Engineer: An asparagine on one strand of the target faces our nanobody's CDR1 and CDR2. The target is a PepSY domain-containing protein from Clostridium.

Target: MKKSTSYQDKKDNIFIQENSLKKFQITQKSIESYLNENKSLLCNTNNLGNFKIVSIRKDTLGYTKIKAVQTINNIPIRGSELIVHLNEDGTIKNIIGSINKCFKPYDKTIQKNITQDEAIYIAKKQFNYTFLQKPPKIIEQFIIKNGLPFLIYSVTIYYTEPEAGNWDVLINSSTGKVIANIDNIKYD

Starting nanobody: QVQLVESGGGSVQPGGSLRLSCVVSGYGYTTNYVGWFRQVPGKGLEWVSGINSDDGNTYYADSVKGRFTISQDNAKNTVYLQMNSLKPEDTAMYYCAALARDYVTEHLDEYWGKGTQVTVSS

Here is the predicted structure of the unmutated complex.
């Protein structure tokens, strides 16, 4: 089994049971507003960014399950997610998840010196393959390291020859340094 | 691909005890949290207890504090719920659920068992 090198701060597990009887309309806007207006339920110390809902689903046991991601300037922090369970009457049953509680504000003066095309080029050079099965997918994310936010590109590289490879390549958007190659193929 | 299997349910008289087990299995995931929920027929699902896999902190609903104890045995990938001083209102289908992270993609998801029945007849 391949194990990725640690490239970001450990996240804090969150559990909150809402004790008040609040009724929420099951809409993205109302739950998003709740999370962002009530950050003290999650952490009451440092910059926590904002939360954005990415899915709403009804689970097999009758809970509405809402997944939210932690963001800085509407850009997701990699792996920082919450699940909000709602009762049928719209009240919050609990909030569980894993997020970064304590980080410094992102310095808006930091330049994105690496273009998306340059990041894709860097990612392609990490591996030996005959042909890519799909064009590389690229997204922007934050990671938190030593309490500091870093804006990165995550470039997905997928090929099947000469052997299968499915990778996310994490690249610092200011320096172009490859932070990690994340192997998306799960092994026994 | 995370699977949860509950066991240990049954019938008991008020004041009795039962110990529920939840065996958690799967490759390529790390478990962040395991919790117990219960459902009385015709009513909604109620959270009962949970344990944070990282720090071992335990949490309890007010209705079970002092009577129920959650614990884990990491060597056996098993979470237990020791239920003492059982009351008729504890009668329910008990489910375990795990919040687990794919340690490669780092996405979180929630997995549920099929449940085990607990009946406390007066």
């Amino acid at each position: 089994m391949k194990k990725s090198t640690s490239y970001q701060d450990k996240k804090d597990n969150i559990f909150i049971q809402e004790n008040s009887l609040k009724k929420f309309q099951i809409t993205q806007k109302s739950i998003e507003s709740y999370l962002n207006e009530n950050k003290s339920l999650l952490c009451n110390t440092n910059n926590l960014g904002n939360f954005k809902i990415v899915s709403i689903r009804k689970d097999t046991l009758g809970y509405t399950k809402i997944k939210a991601v932690q963001t800085i300037n509407n850009i997701p922090i990699r792996g920082s997610e919450l699940i909000v369970h709602l009762n049928e009457d719209g009240t919050i049953k609990n909030i569980i998840g894993s997020i970064n509680k304590c980080f410094k504000p992102y310095d808006k003066t930091i330049q994105k010196n690496i273009t998306q095309d340059e990041a894709i080029y860097i990612a392609k050079k990490q591996f030996n393959y005959t042909f890519l099965q799909k064009p590389p997918k690229i997204i922007e994310q934050f990671i938190i390291k030593n309490g500091l936010p870093f804006l990165i590109y995550s470039v997905t590289i997928y090929y099947t020859e000469p052997e299968a490879g499915n990778w996310d390549v994490l690249i610092n958007s200011s320096t172009g340094k490859v932070i990690a190659n994340i192997d998306n193929i799960k092994y026994d | 691909q995370v699977q949860l299997v509950e066991s240990g349910g049954g019938s008991v008289q008020p004041g009795g005890s039962l110990r529920l087990s939840c065996v958690v299995s799967g490759y390529g995931y790390t478990t962040n949290y395991v919790g117990w929920f219960r459902q009385v027929p015709g009513k909604g699902l109620e959270w009962v207890s949970g344990i944070n896999s990282d720090d071992g902190n335990t949490y309890y609903a007010d209705s079970v504090k002092g009577r129920f104890t959650i614990s884990q045995d990491n060597a056996k990938n098993t979470v237990y719920l020791q239920m003492n001083s059982l009351k008729p209102e504890d009668t329910a289908m008990y489910y375990c659920a795990a919040l687990a992270r794919d340690y490669v993609t780092e996405h979180l998801d929630e997995y549920w068992g099929k449940g085990t029945q607990v009946t406390v007849s007066s």

Analyst: All structures and binding effects here are computed predictions, not laboratory measurements. Numbering runs sequentially along each chain, without an antibody scheme. Each round is compared with the baseline, the best design so far.

Engineer: How does the substitution E106G in CDR3 look for binding?

Analyst: Poor; predicted binding deteriorates sharply. E106 forms a salt bridge with target R78 and hydrogen-bonds to target Y7 and Q8. Glycine has no side chain to do either, and no reliable pose emerges.

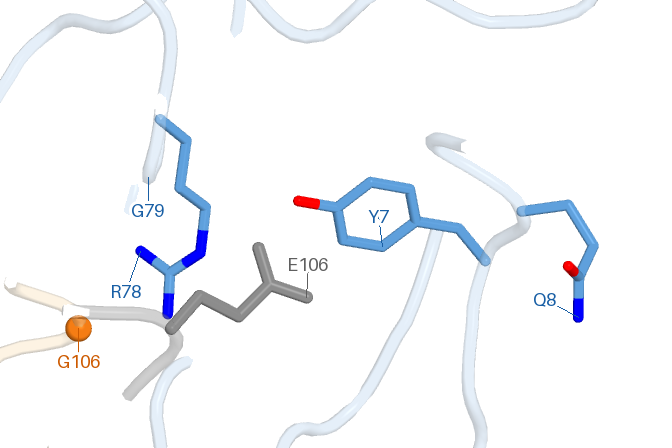
E106G near target Y7, Q8 and R78, with the old side chain gray, the new residue orange and target residues blue. Only one of the repeated predictions is pictured each time, with dashes for its possible hydrogen bonds; the text goes by what most predictions agree on, which may be fewer bonds.

Engineer: N32H in CDR1: good idea or bad idea?

Analyst: Bad idea; modelled binding drops. N32 hydrogen-bonds to that asparagine, target N13, through both backbone and side chain. Histidine leaves the placement uncertain, perhaps because its ring cannot match that geometry.

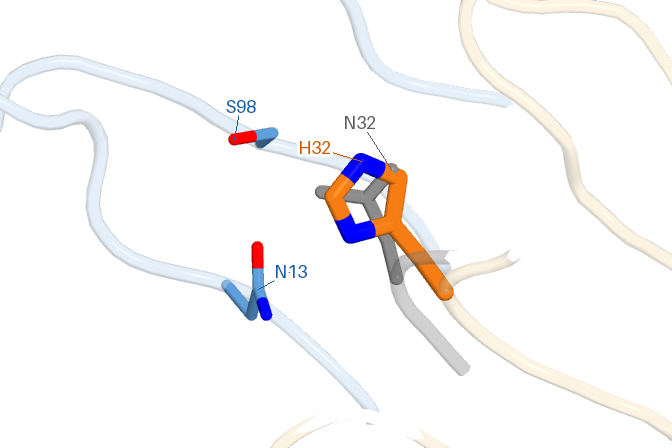
N32H beside target N13 and S98.

Engineer: Will the target be bound less tightly after Y103E in CDR3?

Analyst: No, more tightly in the prediction, so E103 enters the baseline. The tyrosine only grazes target K2, and glutamate has no stable partner. Binder T105 gains packing on target N184, while the binder loses hydrogen bonds to target E81 and packing on I83. These contacts don't explain the gain.

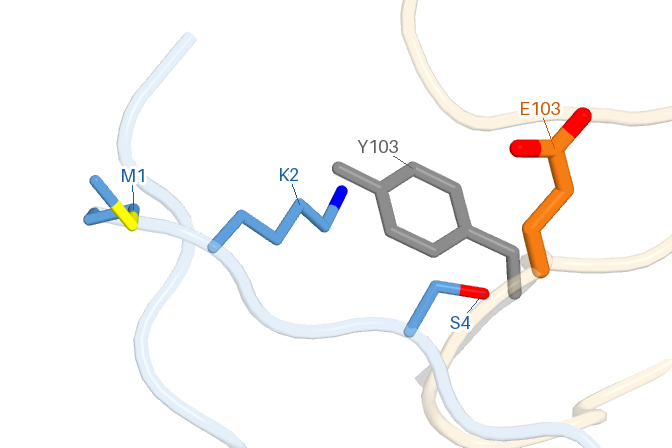
Y103E near target M1, K2 and S4.

Engineer: On this baseline, does N32H retain less affinity?

Analyst: Yes, far less is predicted. The hydrogen bonds and packing between N32 and target N13 give way to an uncertain pose, so E103 does not rescue histidine.

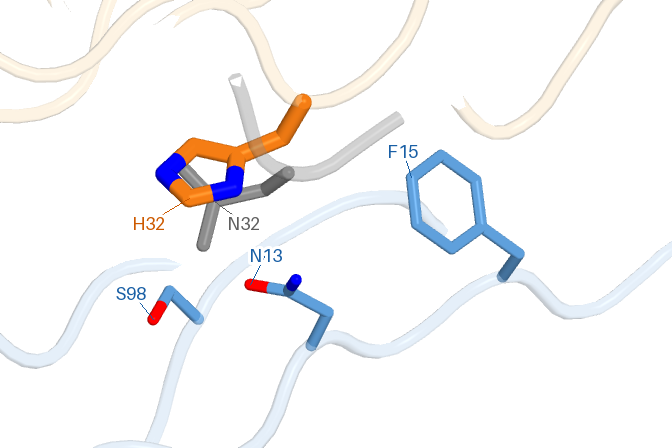
N32H with target N13, F15 and S98.

Engineer: How does N32T fare against the baseline?

Analyst: It fares far worse in the model, with no dependable pose. Threonine is polar but shorter and branched. Together with histidine, it suggests that target N13 needs asparagine's particular reach and shape.

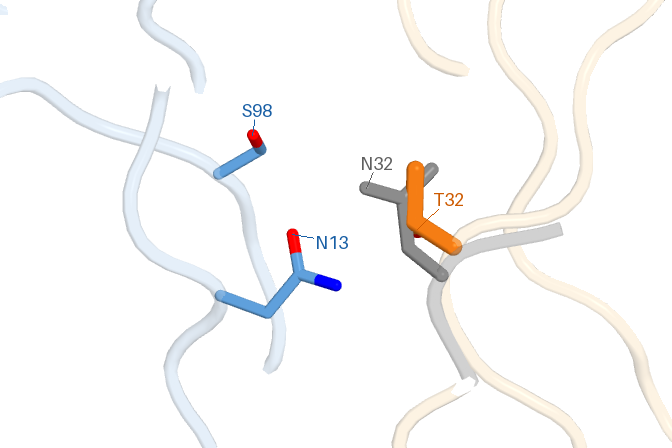
N32T beside target N13 and S98.

Engineer: How does E103T look?

Analyst: Poor; computed binding weakens. Neither residue holds a steady target contact. Binder H107 regains its hydrogen bond to target E81 and binder T105 loses its packing on target N184, leaving no clear cause.

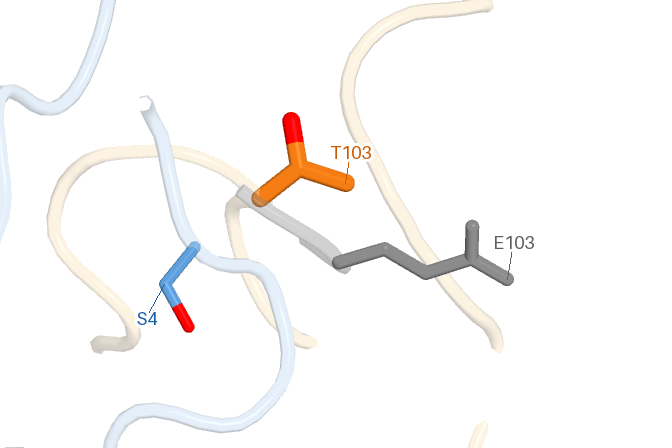
E103T near target S4.

Engineer: Is L108N in CDR3 a good idea or a bad one?

Analyst: Bad; expected affinity falls steeply. L108 rests against target E81, whereas the asparagine variant has no trustworthy placement. A smaller, polar side chain probably cannot replace that packing.

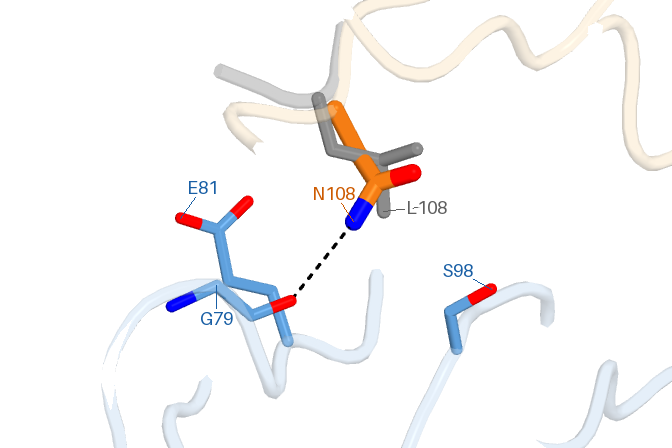
L108N among target G79, E81 and S98.

Engineer: Is the target held less tightly after E103V?

Analyst: Yes, less tightly, by prediction. Valine also lacks a lasting contact, and packing elsewhere shifts both ways. Glutamate outperforms tyrosine, threonine and valine, so its charge may help at a distance, though no direct contact shows this.

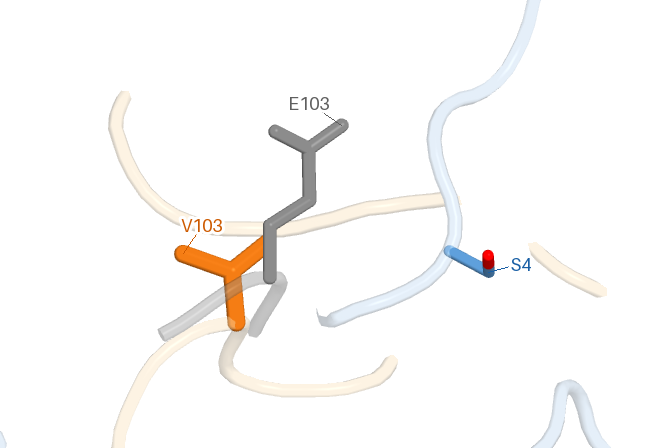
E103V near target S4.

Engineer: Does N52F in CDR2 retain less affinity than the baseline?

Analyst: No, it is predicted to hold more, and F52 is carried forward. A hydrogen bond to target N13 is traded for packing on target N13, F15 and I96, a largely nonpolar patch that plausibly suits an aromatic ring. Binder D55 gains a hydrogen bond to N13, while binder N32 loses its backbone bond there.

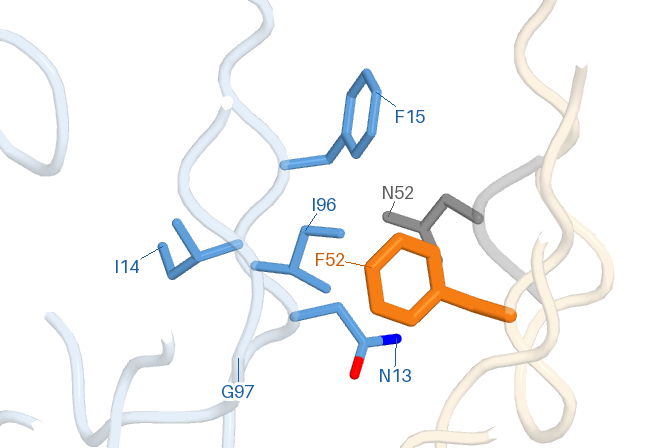
N52F against target N13, F15 and I96.

Engineer: How does F52T fare?

Analyst: Far worse, as modelled. The ring's contacts with target N13, F15 and I96 give way to an unreliable pose. Threonine seems too small to cover the patch and may also miss asparagine's hydrogen bond.

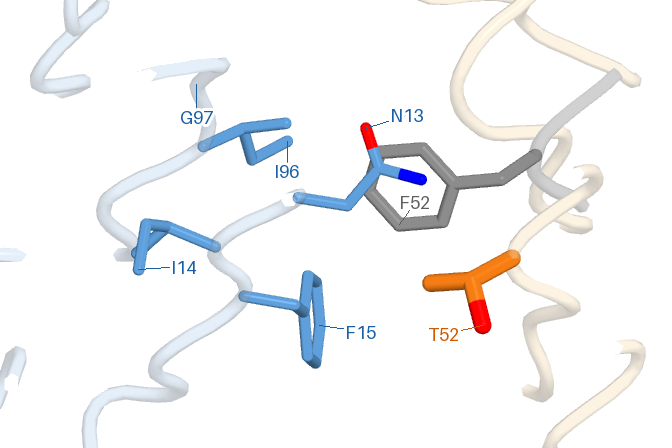
F52T against target N13, F15 and I96.

Engineer: How does E110D in CDR3 look for binding?

Analyst: Poor; predicted binding declines. Aspartate keeps the hydrogen bond to target H85, avoids the like charge of target D59 and adds a salt bridge to target K65. However, packing on H85 disappears, and binder D109 switches its salt bridge from target K67 to K65. Those losses may outweigh the tidier charge pairing.

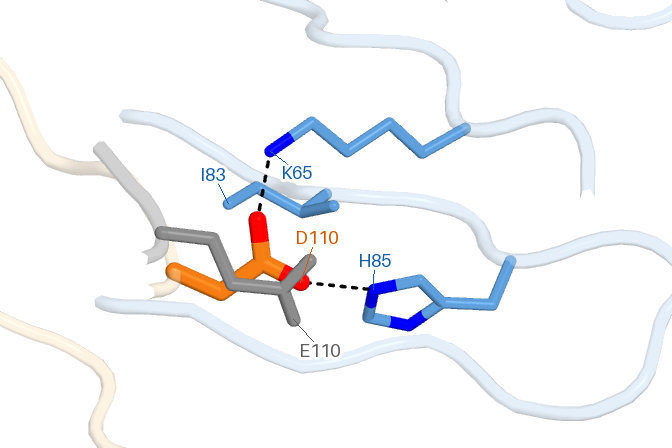
E110D near target K65, I83 and H85.

Engineer: F52L: good idea or bad?

Analyst: Bad idea; computed affinity drops. Leucine still touches target F15 but not N13 or I96, and binder D55 loses its bond to N13. Hydrophobicity alone appears insufficient without the ring's breadth.

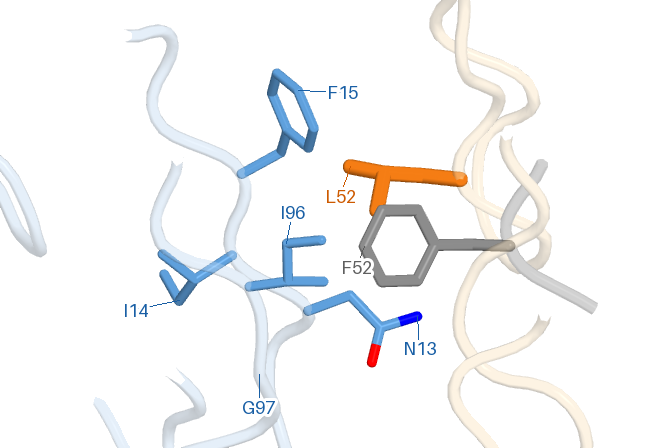
F52L against target N13, F15 and I96.

Engineer: Will L99I in CDR3 loosen the hold on the target?

Analyst: No, the predicted hold tightens, and I99 joins the baseline. Both isomers sit against target I83 and I96, and binder Y27 gains packing on target Y187. Isoleucine's branching may fit better, but the unchanged local contacts can't confirm that.

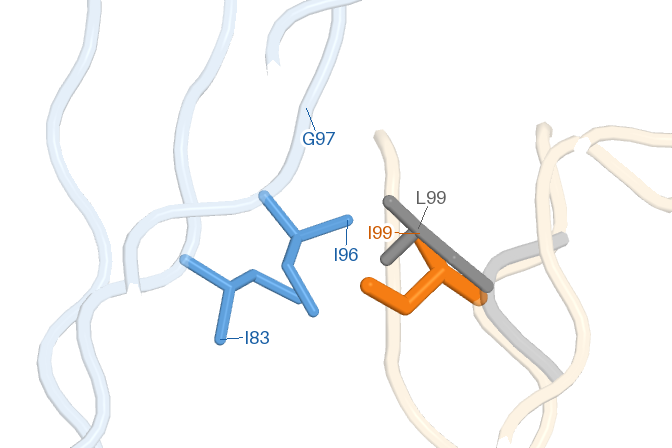
L99I beside target I83, I96 and G97.

Engineer: Does D54F in CDR2 retain less affinity?

Analyst: Yes, less in the model. D54 hydrogen-bonds to target N13, while phenylalanine finds no steady partner. Losing that polar contact is the likely cost, despite a new backbone bond from binder L45 to target K93.

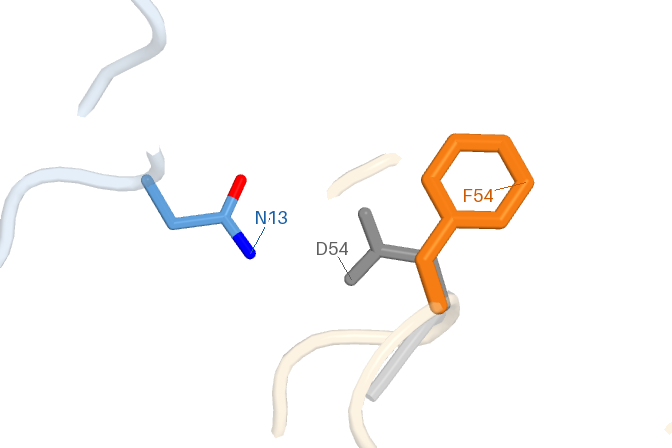
D54F near target N13.

Engineer: How does G28V in CDR1 fare against the baseline?

Analyst: It is predicted to fare worse. Glycine brushes target K186 and valine brushes target Y187, which explains little. The loop may need glycine's backbone freedom.

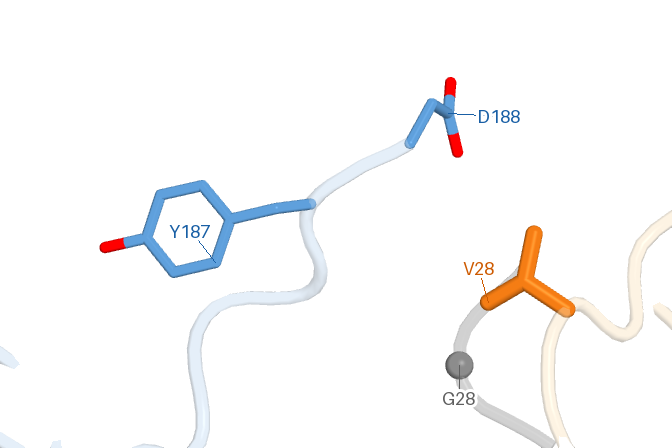
G28V near target Y187 and D188, with the old binder laid onto the new pose.

Engineer: How does Y33P in CDR1 look?

Analyst: Very poor; modelled binding deteriorates greatly. Proline contacts target I96 as tyrosine does, but binder F52 loses its own contact with I96. Proline may distort the backbone supporting that packing.

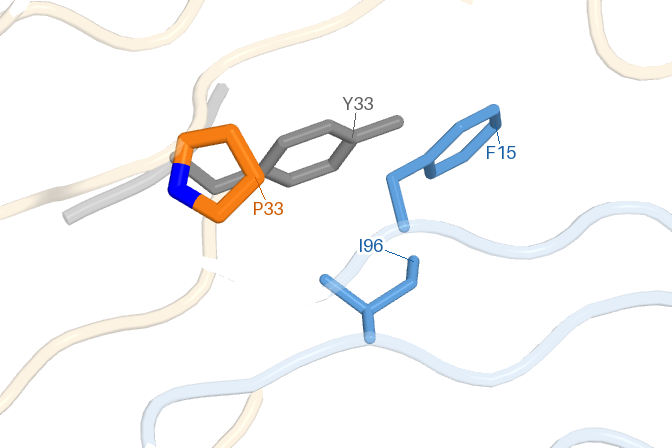
Y33P beside target F15 and I96.

Engineer: Which design comes out best overall?

Analyst: The one carrying Y103E, N52F and L99I. It is predicted to bind far better than the start, with a confidently modelled interface.

Final nanobody: QVQLVESGGGSVQPGGSLRLSCVVSGYGYTTNYVGWFRQVPGKGLEWVSGIFSDDGNTYYADSVKGRFTISQDNAKNTVYLQMNSLKPEDTAMYYCAAIARDEVTEHLDEYWGKGTQVTVSS

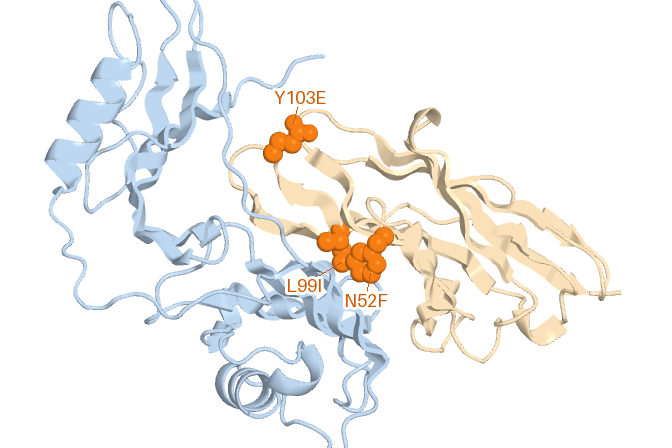
The final complex, with the target pale blue, the binder pale orange and the side chains changed from the start as orange spheres.

Engineer: What does this target want from a binder?

Analyst: The predictions favor polar partners around target N13, supplied by binder N32, D54 and D55. Beside them, they favor a broad aromatic at binder position 52 over target F15 and I96, tyrosine at 33, and isoleucine at 99 against target I83 and I96.

In CDR3, they favor glutamate at 106 for target R78 and Y7, leucine at 108 against target E81, and glutamate over aspartate at 110 near target H85. Glutamate is also preferred at 103, without a steady contact. The binder's framework residues F37, L45, W47, Y95 and W112 cover target F15, Q17, L61 and Y63, though no round tests them.

The substitutions to avoid, by these predictions, are those that replace binder N32 or D54, shrink F52, strip the side chain from E106, make L108 polar, or put valine at 28 or proline at 33.